Target sequence: MSDSDLQEIRDVVARIEHAQHGELVEEFVSLFRADAVWTTGHGKRLYGRDAIAEFTAGVLPGSTAEGTATYEVDRVLFLRPDVAAVTVRQQYRSRSGAETAAGAPMYVMTKEDGRWLLAANQNTIVVGSA

Starting antibody Fv: VH: EVQLVQSGAEVKKPGESLRISCKGSGYNFLRSFITWVRQMPGKGLEWMGRILLFDSETNYSPSFQGHVTISADKSISTAYLQWSSLKASDTAMYYCARVLIGSGSKLDYWGQGTLVTVSS VL: DIQMTQSPSSLSASVGDRVTITCRASQSIIRALNWYQQKPGKAPKLLIYAASNLESGVPSRFSGSGSGTDFTLTISSLQPEDFATYYCQQYLNYTGYTFGQGTKVEIK

The two are predicted to dock like this:
Amino acid sequence: MSDSDLQEIRDVVARIEHAQHGELVEEFVSLFRADAVWTTGHGKRLYGRDAIAEFTAGVLPGSTAEGTATYEVDRVLFLRPDVAAVTVRQQYRSRSGAETAAGAPMYVMTKEDGRWLLAANQNTIVVGSA
Amino acid sequence: EVQLVQSGAEVKKPGESLRISCKGSGYNFLRSFITWVRQMPGKGLEWMGRILLFDSETNYSPSFQGHVTISADKSISTAYLQWSSLKASDTAMYYCARVLIGSGSKLDYWGQGTLVTVSS
Amino acid sequence: DIQMTQSPSSLSASVGDRVTITCRASQSIIRALNWYQQKPGKAPKLLIYAASNLESGVPSRFSGSGSGTDFTLTISSLQPEDFATYYCQQYLNYTGYTFGQGTKVEIK
């Protein structure tokens, strides 16, 4: 794994945050493989990019009205040179900046044709969090 | 501003059907569960169940499973609580409340309540 | 399901008093506990979430503490608007939330 792989992985996470903050449905969905799986924090499974797109189109609009989340890469574990498990610290804040909730997602990413893409996203609500 | 507005008070007889409503505004209703809470006269709060507005996935308290139906019409940002056959013991105040996806499980906005009176 | 027991069921207090209400869960709920205030004829209002976090707009005289099975809501200096019924609520199992039976805080 190279320094450019680590930077590109961090860039994908930064693009997740950017798309969430801008309510950019197509930008967010473009980060996923066609066969990606997303498990939401409430346990809903979304199989494939089409299901992810439908869900995102339904729930992302208006999502920033009450606050936003920051996404910070915690650790990157390379399972293979082209497969990574990425832990993320997710902190929700209100419009006034008050911490309102936290998440601890795990993203599995694969390098496809020179680009790192999301293969599996496991969102995790931190129980008892703000 | 976020609001949940419930339908008006109901006076019914045992055996009649009823559907009450909870309409959300000021936020994307699809991003939320709507939770129903019962309060019998002079008593505490009881969690009845919830519905995810995105796809109508429902969960019920064991105490209410089979006794009520929770549903939604997402095209008008509205959740429903309904009985096929009311009992006198259904006399209570009924609240709806919101839980946003990804915000934990706090009931941060509440409807004003719907009083249901069932008497013979 | 998880039973929530509040103590006391009612109390009388004067303006300025420090008031403490407890909530006990039948099994560990970690910190998955909210507190609500309800005034007569009104919907409940969220005060504290995740055991100890103050909801936006709630006065700082309210605080929550505890973890596991034992939780406390404290009002450091009771105000006239604080005479109400208070409920704890667990959310560890989000398909089967439960409330405590309530604690009524009355004027002495």

The target is a DUF4440 domain-containing protein from Actinomycetes. Its site comprises a helical face (Glu54, Phe55, Gly58, Val59), the following loop through Glu66, His42 and nearby Lys44, a patch around Tyr92 and Thr100, and the tail from Ile125 to Ala130. Antibody residues are marked HC (heavy chain) or LC (light chain) and numbered sequentially along each chain; unmarked residues belong to the target. All structures and binding effects are computed, not measured.

The first round, HC F54T, sharply decreases predicted affinity, so the starting design remains the reference, the best design so far. HC Phe54 lies against Lys44, Glu54 and Phe55, whereas the threonine variant cannot be placed reliably. A short, branched side chain probably cannot cover the same surface.

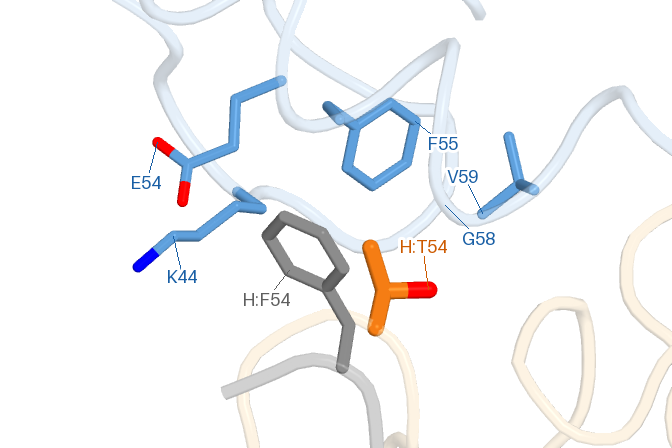
HC F54T beside target Lys44, Glu54 and Phe55, with the old side chain gray, the new one orange and target residues blue. Only one of the repeated predictions is pictured each time, with dashes for its possible hydrogen bonds; some don't hold up in repeat predictions, and the text doesn't count them.

With HC I101L, the modelled interface improves, and the mutation is carried forward. Both isomers rest on His42, but moving the branch away from the backbone may ease the fit against its ring. A salt bridge also appears between HC Glu57 and Lys44.

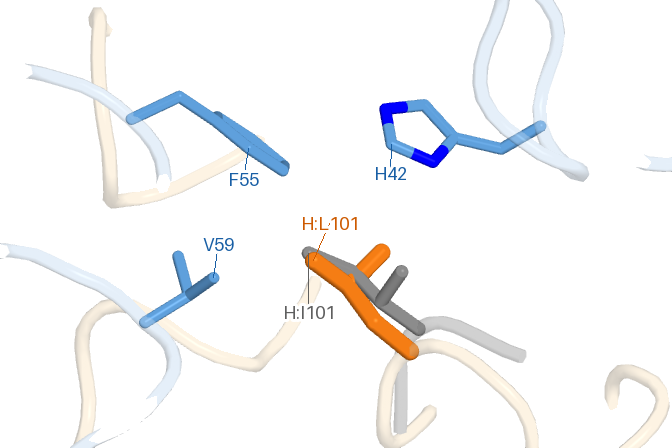
HC I101L with target His42, Phe55 and Val59.

HC L30F is strongly disfavored by the calculation and is discarded. HC Leu30 sits over Gly58, and with phenylalanine no dependable pose emerges. Glycine lets a partner approach the helix backbone closely, which may leave too little room for a rigid ring.

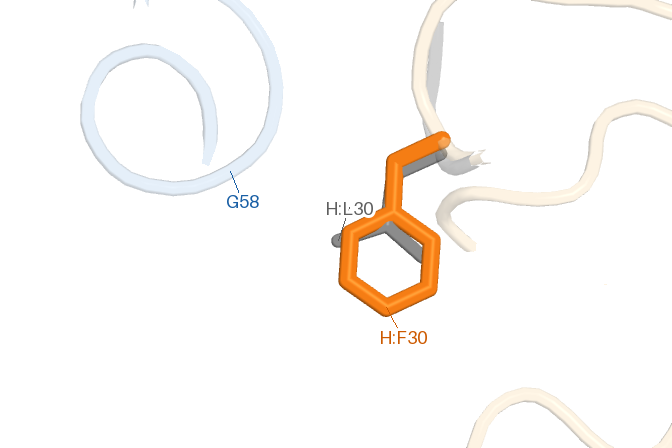
HC L30F with target Gly58.

The HC F33K variant is far less likely to bind, by the model, and is dropped. HC Phe33 packs against His42; the lysine variant has no convincing placement. A flexible, charged chain is presumably a poor substitute for a flat ring beside the imidazole.

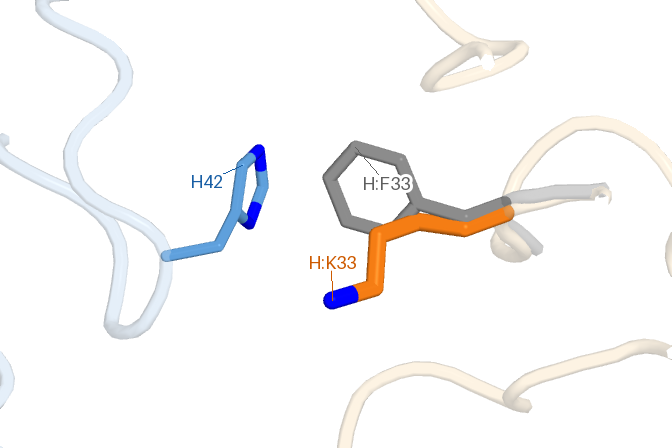
HC F33K, superposed on the reference pose, with target His42.

HC G104L leaves predicted affinity about the same, and the reference stands. The glycine only grazes Ala101, while leucine reaches Ile125. This added hydrophobic contact brings no evident benefit.

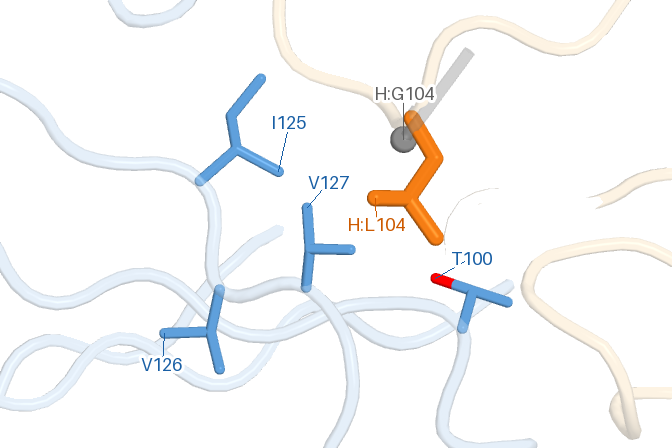
HC G104L with target Thr100, Ile125, Val126 and Val127.

The next round combines LC A50L, N53T and Y91N; predicted affinity is lower, and none is kept. The original residues lightly touch the tail between Gly128 and Ala130. Afterwards, LC Leu50 brushes Thr100 and Ser129, LC Thr53 brushes Glu99, and LC Asn91 has no stable partner, although LC Ile30 gains packing against Val127. These marginal shifts do not identify which mutation is responsible.

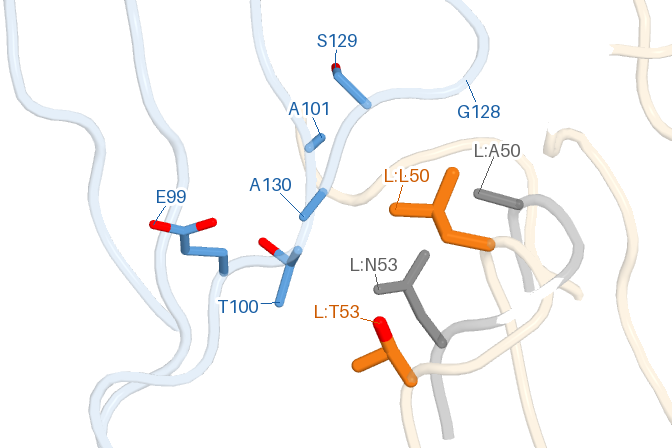
LC A50L and N53T with target Glu99 to Ala101 and Gly128 to Ala130.

With HC L100P, the modelled interface deteriorates severely, so leucine stays. HC Leu100 makes only glancing contact with Glu66, yet the proline variant finds no reliable pose. Proline restricts the backbone and removes its amide hydrogen, so the likely cause is a distorted CDR-H3.

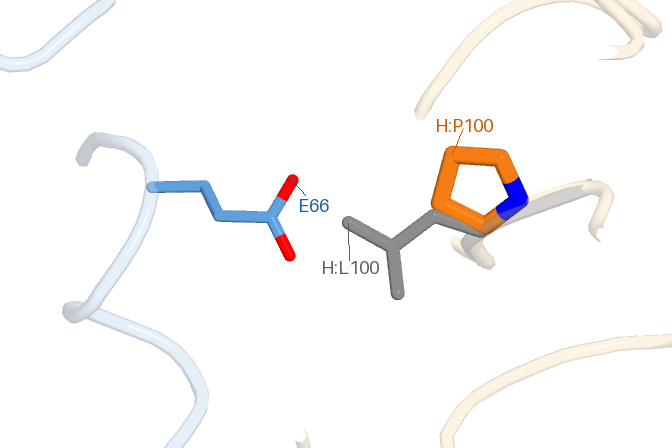
HC L100P with target Glu66.

HC F33G gives much lower predicted affinity and is set aside. The ring that met His42 is gone, and the placement of the antibody becomes uncertain. Together with the lysine result, this suggests that losing the ring is costly whether or not a charge replaces it.

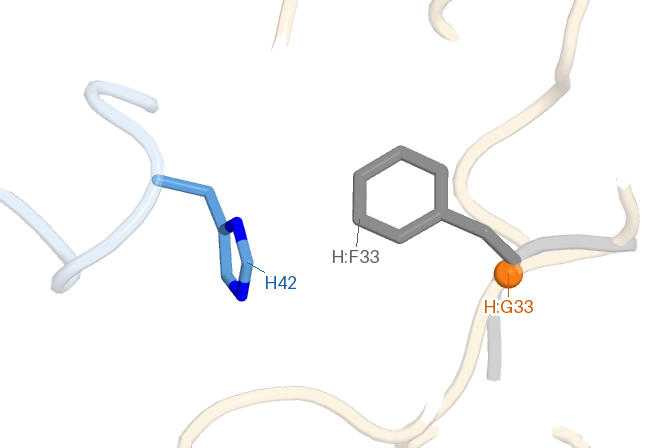
HC F33G with target His42.

Introduced together, HC R31Y, F33Y and L52G are heavily disfavored by the calculation and are not retained. In the reference, HC Arg31 lies against Val59 and Ser63, HC Phe33 against His42, and HC Leu52 against Lys44. The variant yields no trustworthy pose, and the loss cannot be assigned to any one mutation, including the conservative tyrosine at HC position 33.

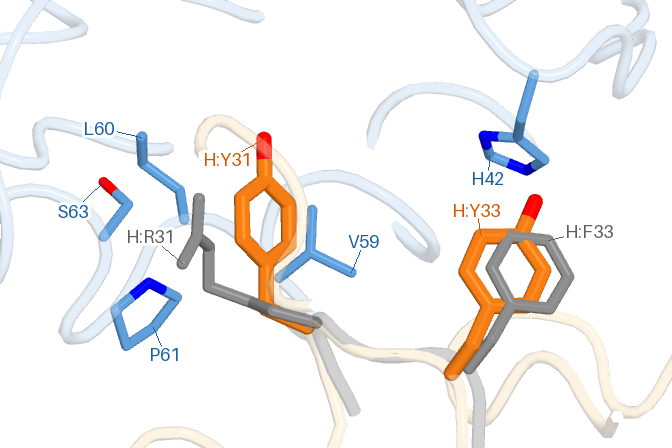
HC R31Y and F33Y, superposed on the reference pose, with target His42, Val59 and Ser63.

HC G102N increases predicted affinity and enters the reference. Where glycine merely skims Tyr92 and Ala101, asparagine packs against Tyr92, and LC Tyr49 gains contact with Ala130. The compact amide seems to fill space left empty beside the target's ring.

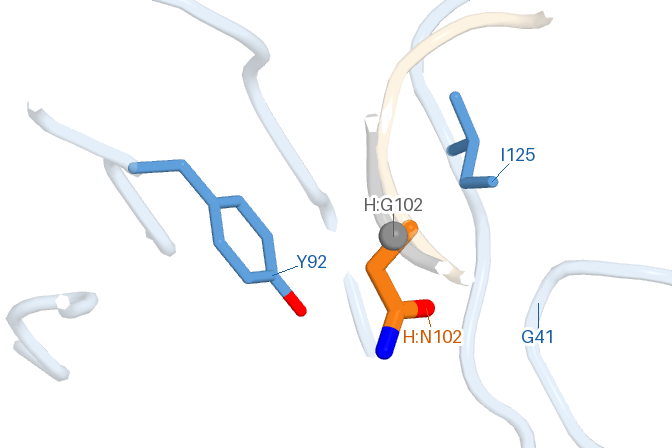
HC G102N with target Gly41, Tyr92 and Ile125.

Adding HC G104N makes the design more likely to bind, by the model, and it too is kept. The glycine has no persistent contact in the reference, whereas asparagine hydrogen-bonds to the backbone of Thr100, Gly128 and Ser129. A leucine side chain cannot form such bonds, which may explain its neutral result here. Elsewhere, HC Leu100 now meets Glu66 and HC Asn102 meets Ile125, while HC Asp108 is no longer near the like-charged Glu66 and LC Tyr49 loses Ala130.

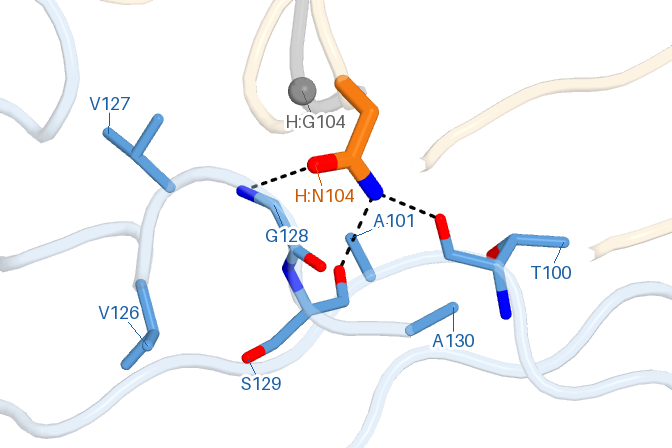
HC G104N with target Thr100, Gly128 and Ser129.

After HC N102F, predicted affinity is far lower, so asparagine remains. Phenylalanine keeps the contact with Tyr92 but loses Ile125. HC Leu52 also leaves His42 and HC Asn104 loses its bond to Gly128, although HC Arg31 gains one to the Val59 backbone. The bulky ring appears to displace neighbouring contacts.

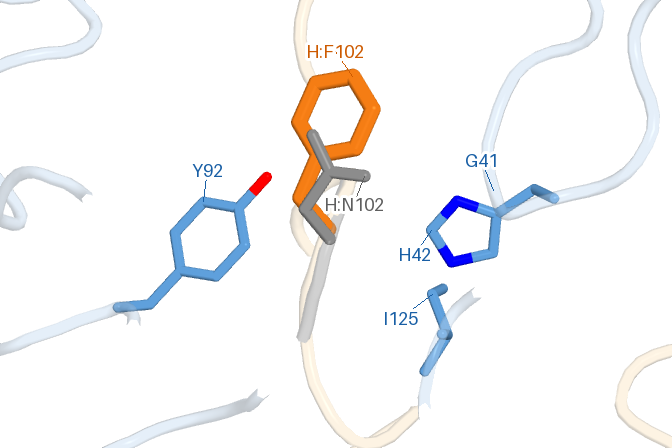
HC N102F with target His42, Tyr92 and Ile125.

With HC R31L, L53T and V99I together, the modelled interface improves, and all three join the reference. HC Leu31 covers Val59 and Ser63 as arginine did, suggesting that this contact needs no charge. HC positions 53 and 99 have no lasting target contact before or after. HC Phe54 loses Gly58, HC Leu100 loses Glu66, and HC Asp108 again approaches Glu66. The contacts do not explain the gain, and no single mutation can be credited.

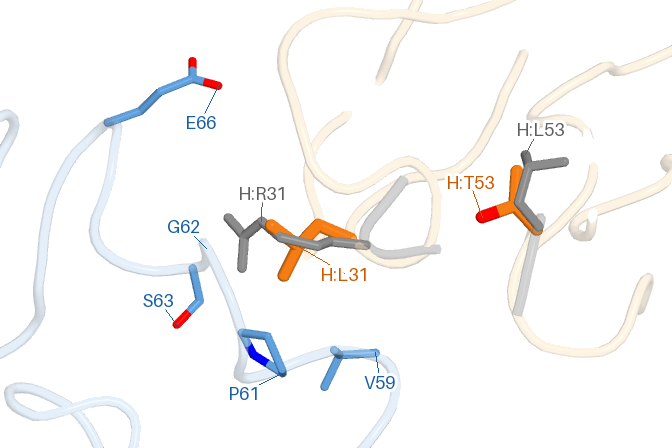
HC R31L and L53T with target Val59, Pro61 and Ser63.

The combination of HC R98H, S103R and Y109R greatly decreases predicted affinity and is rejected. The salt bridge from HC Arg98 to Glu66 disappears, and HC Arg109 forms one where tyrosine hardly touched. HC Arg103, replacing a serine that grazed Ala101 and Ile125, bonds to the Gly67 backbone and lies against Tyr92. Meanwhile HC Asn102 loses Tyr92 and Ile125, and HC Asn104 loses Gly128. New backbone bonds, from HC Asn102 to Gly41 and LC Tyr94 to His42, apparently do not repay this rearrangement.

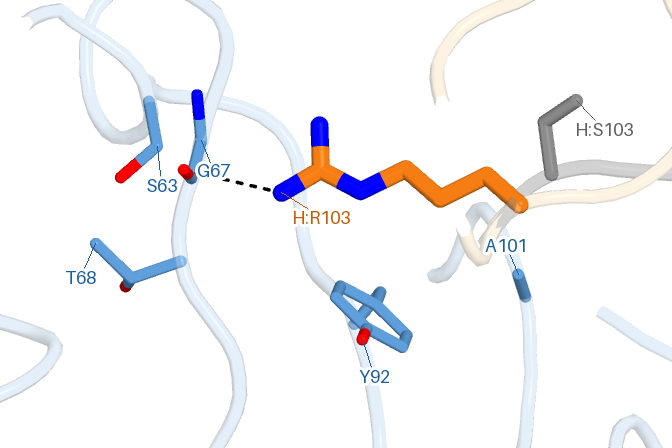
HC S103R with target Gly67, Tyr92 and Ala101.

The framework mutation LC Y49F leaves predicted affinity essentially unchanged and is not adopted. The ring still rests on Thr100, but the hydrogen bond to the Glu99 backbone goes with the hydroxyl. That bond therefore seems to contribute little.

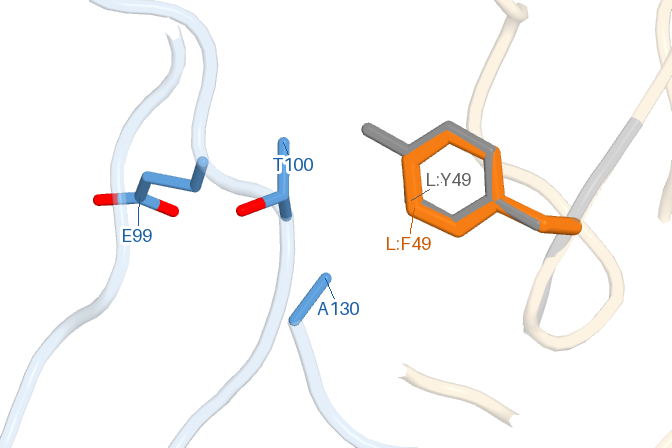
LC Y49F with target Glu99, Thr100 and Ala130.

HC N102E is neither favored nor disfavored by the calculation, so the reference holds. Glutamate preserves the packing against Tyr92 and Ile125, adds contact with Gly41, and hydrogen-bonds to His42 and the Gly41 backbone. The cost of desolvating a carboxylate may cancel these additions.

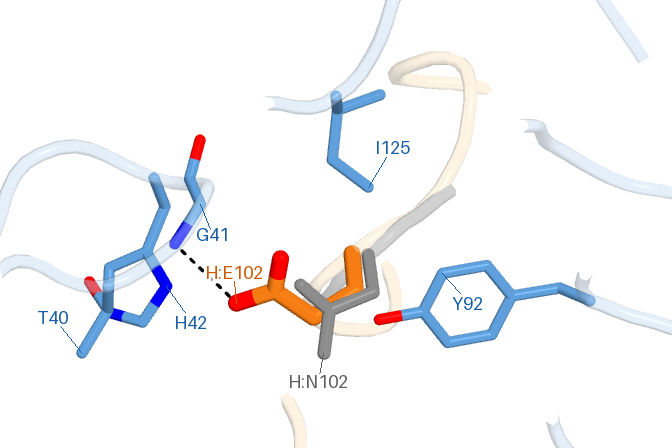
HC N102E with target Gly41, His42, Tyr92 and Ile125.

Combining HC L52I and N102R with LC Y91S makes the design much less likely to bind, by the model, and the set is discarded. HC Ile52 loses leucine's contact with His42, and LC Ser91 loses tyrosine's faint contact with Val127 and Gly128. HC Arg102 keeps Tyr92 and bonds to Gln20 but gives up Ile125, while HC Asn104 loses Gly128. The resemblance to HC N102F suggests crowding, although the three effects cannot be separated.

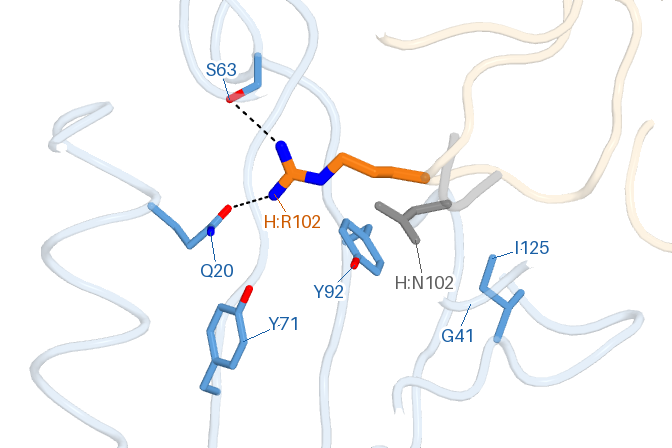
HC N102R with target Gln20, Tyr92 and Ile125.

The best design overall carries HC R31L, L53T, V99I, I101L, G102N and G104N, with an unchanged LC. Its predicted affinity is far higher than that of the starting antibody, and its interface is modelled with confidence.

Final antibody Fv: VH: EVQLVQSGAEVKKPGESLRISCKGSGYNFLLSFITWVRQMPGKGLEWMGRILTFDSETNYSPSFQGHVTISADKSISTAYLQWSSLKASDTAMYYCARILLNSNSKLDYWGQGTLVTVSS VL: DIQMTQSPSSLSASVGDRVTITCRASQSIIRALNWYQQKPGKAPKLLIYAASNLESGVPSRFSGSGSGTDFTLTISSLQPEDFATYYCQQYLNYTGYTFGQGTKVEIK

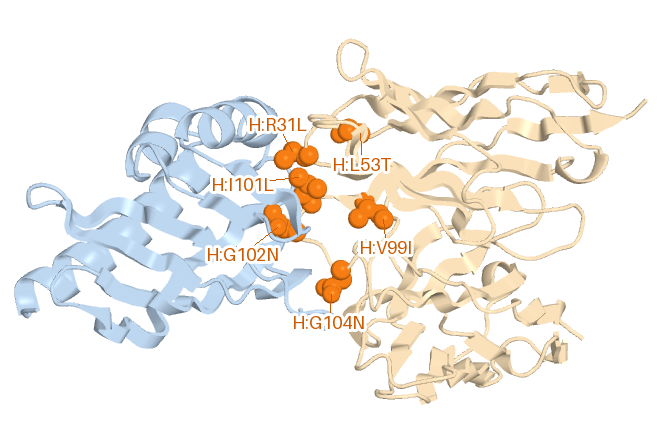
The final complex, with the target pale blue, the antibody pale orange and the side chains that differ from the start as orange spheres.

Against this target, the predictions favor close-fitting nonpolar side chains around His42 and the helix: phenylalanine at HC positions 33 and 54, and leucine at HC positions 30 and 101. Leucine also serves at HC positions 31 and 52, though these are tested only in combination. Toward Tyr92 and the tail, they favor modestly sized polar residues: asparagine, or equally glutamate, at HC position 102, and asparagine at HC position 104 to engage the target backbone. The best design also retains the HC Arg98 salt bridge to Glu66 and two untested anchors, HC Asp55 paired with Lys44 and HC Asn28 bonded to the Gly58 and Pro61 backbone. Either tyrosine or phenylalanine suits LC position 49. The calculations argue against removing the HC Phe33 or Phe54 rings, placing bulky rings at HC positions 30 or 102, introducing proline at HC position 100, and gaining new contacts at the expense of those CDR-H3 already makes with Ile125 and Gly128.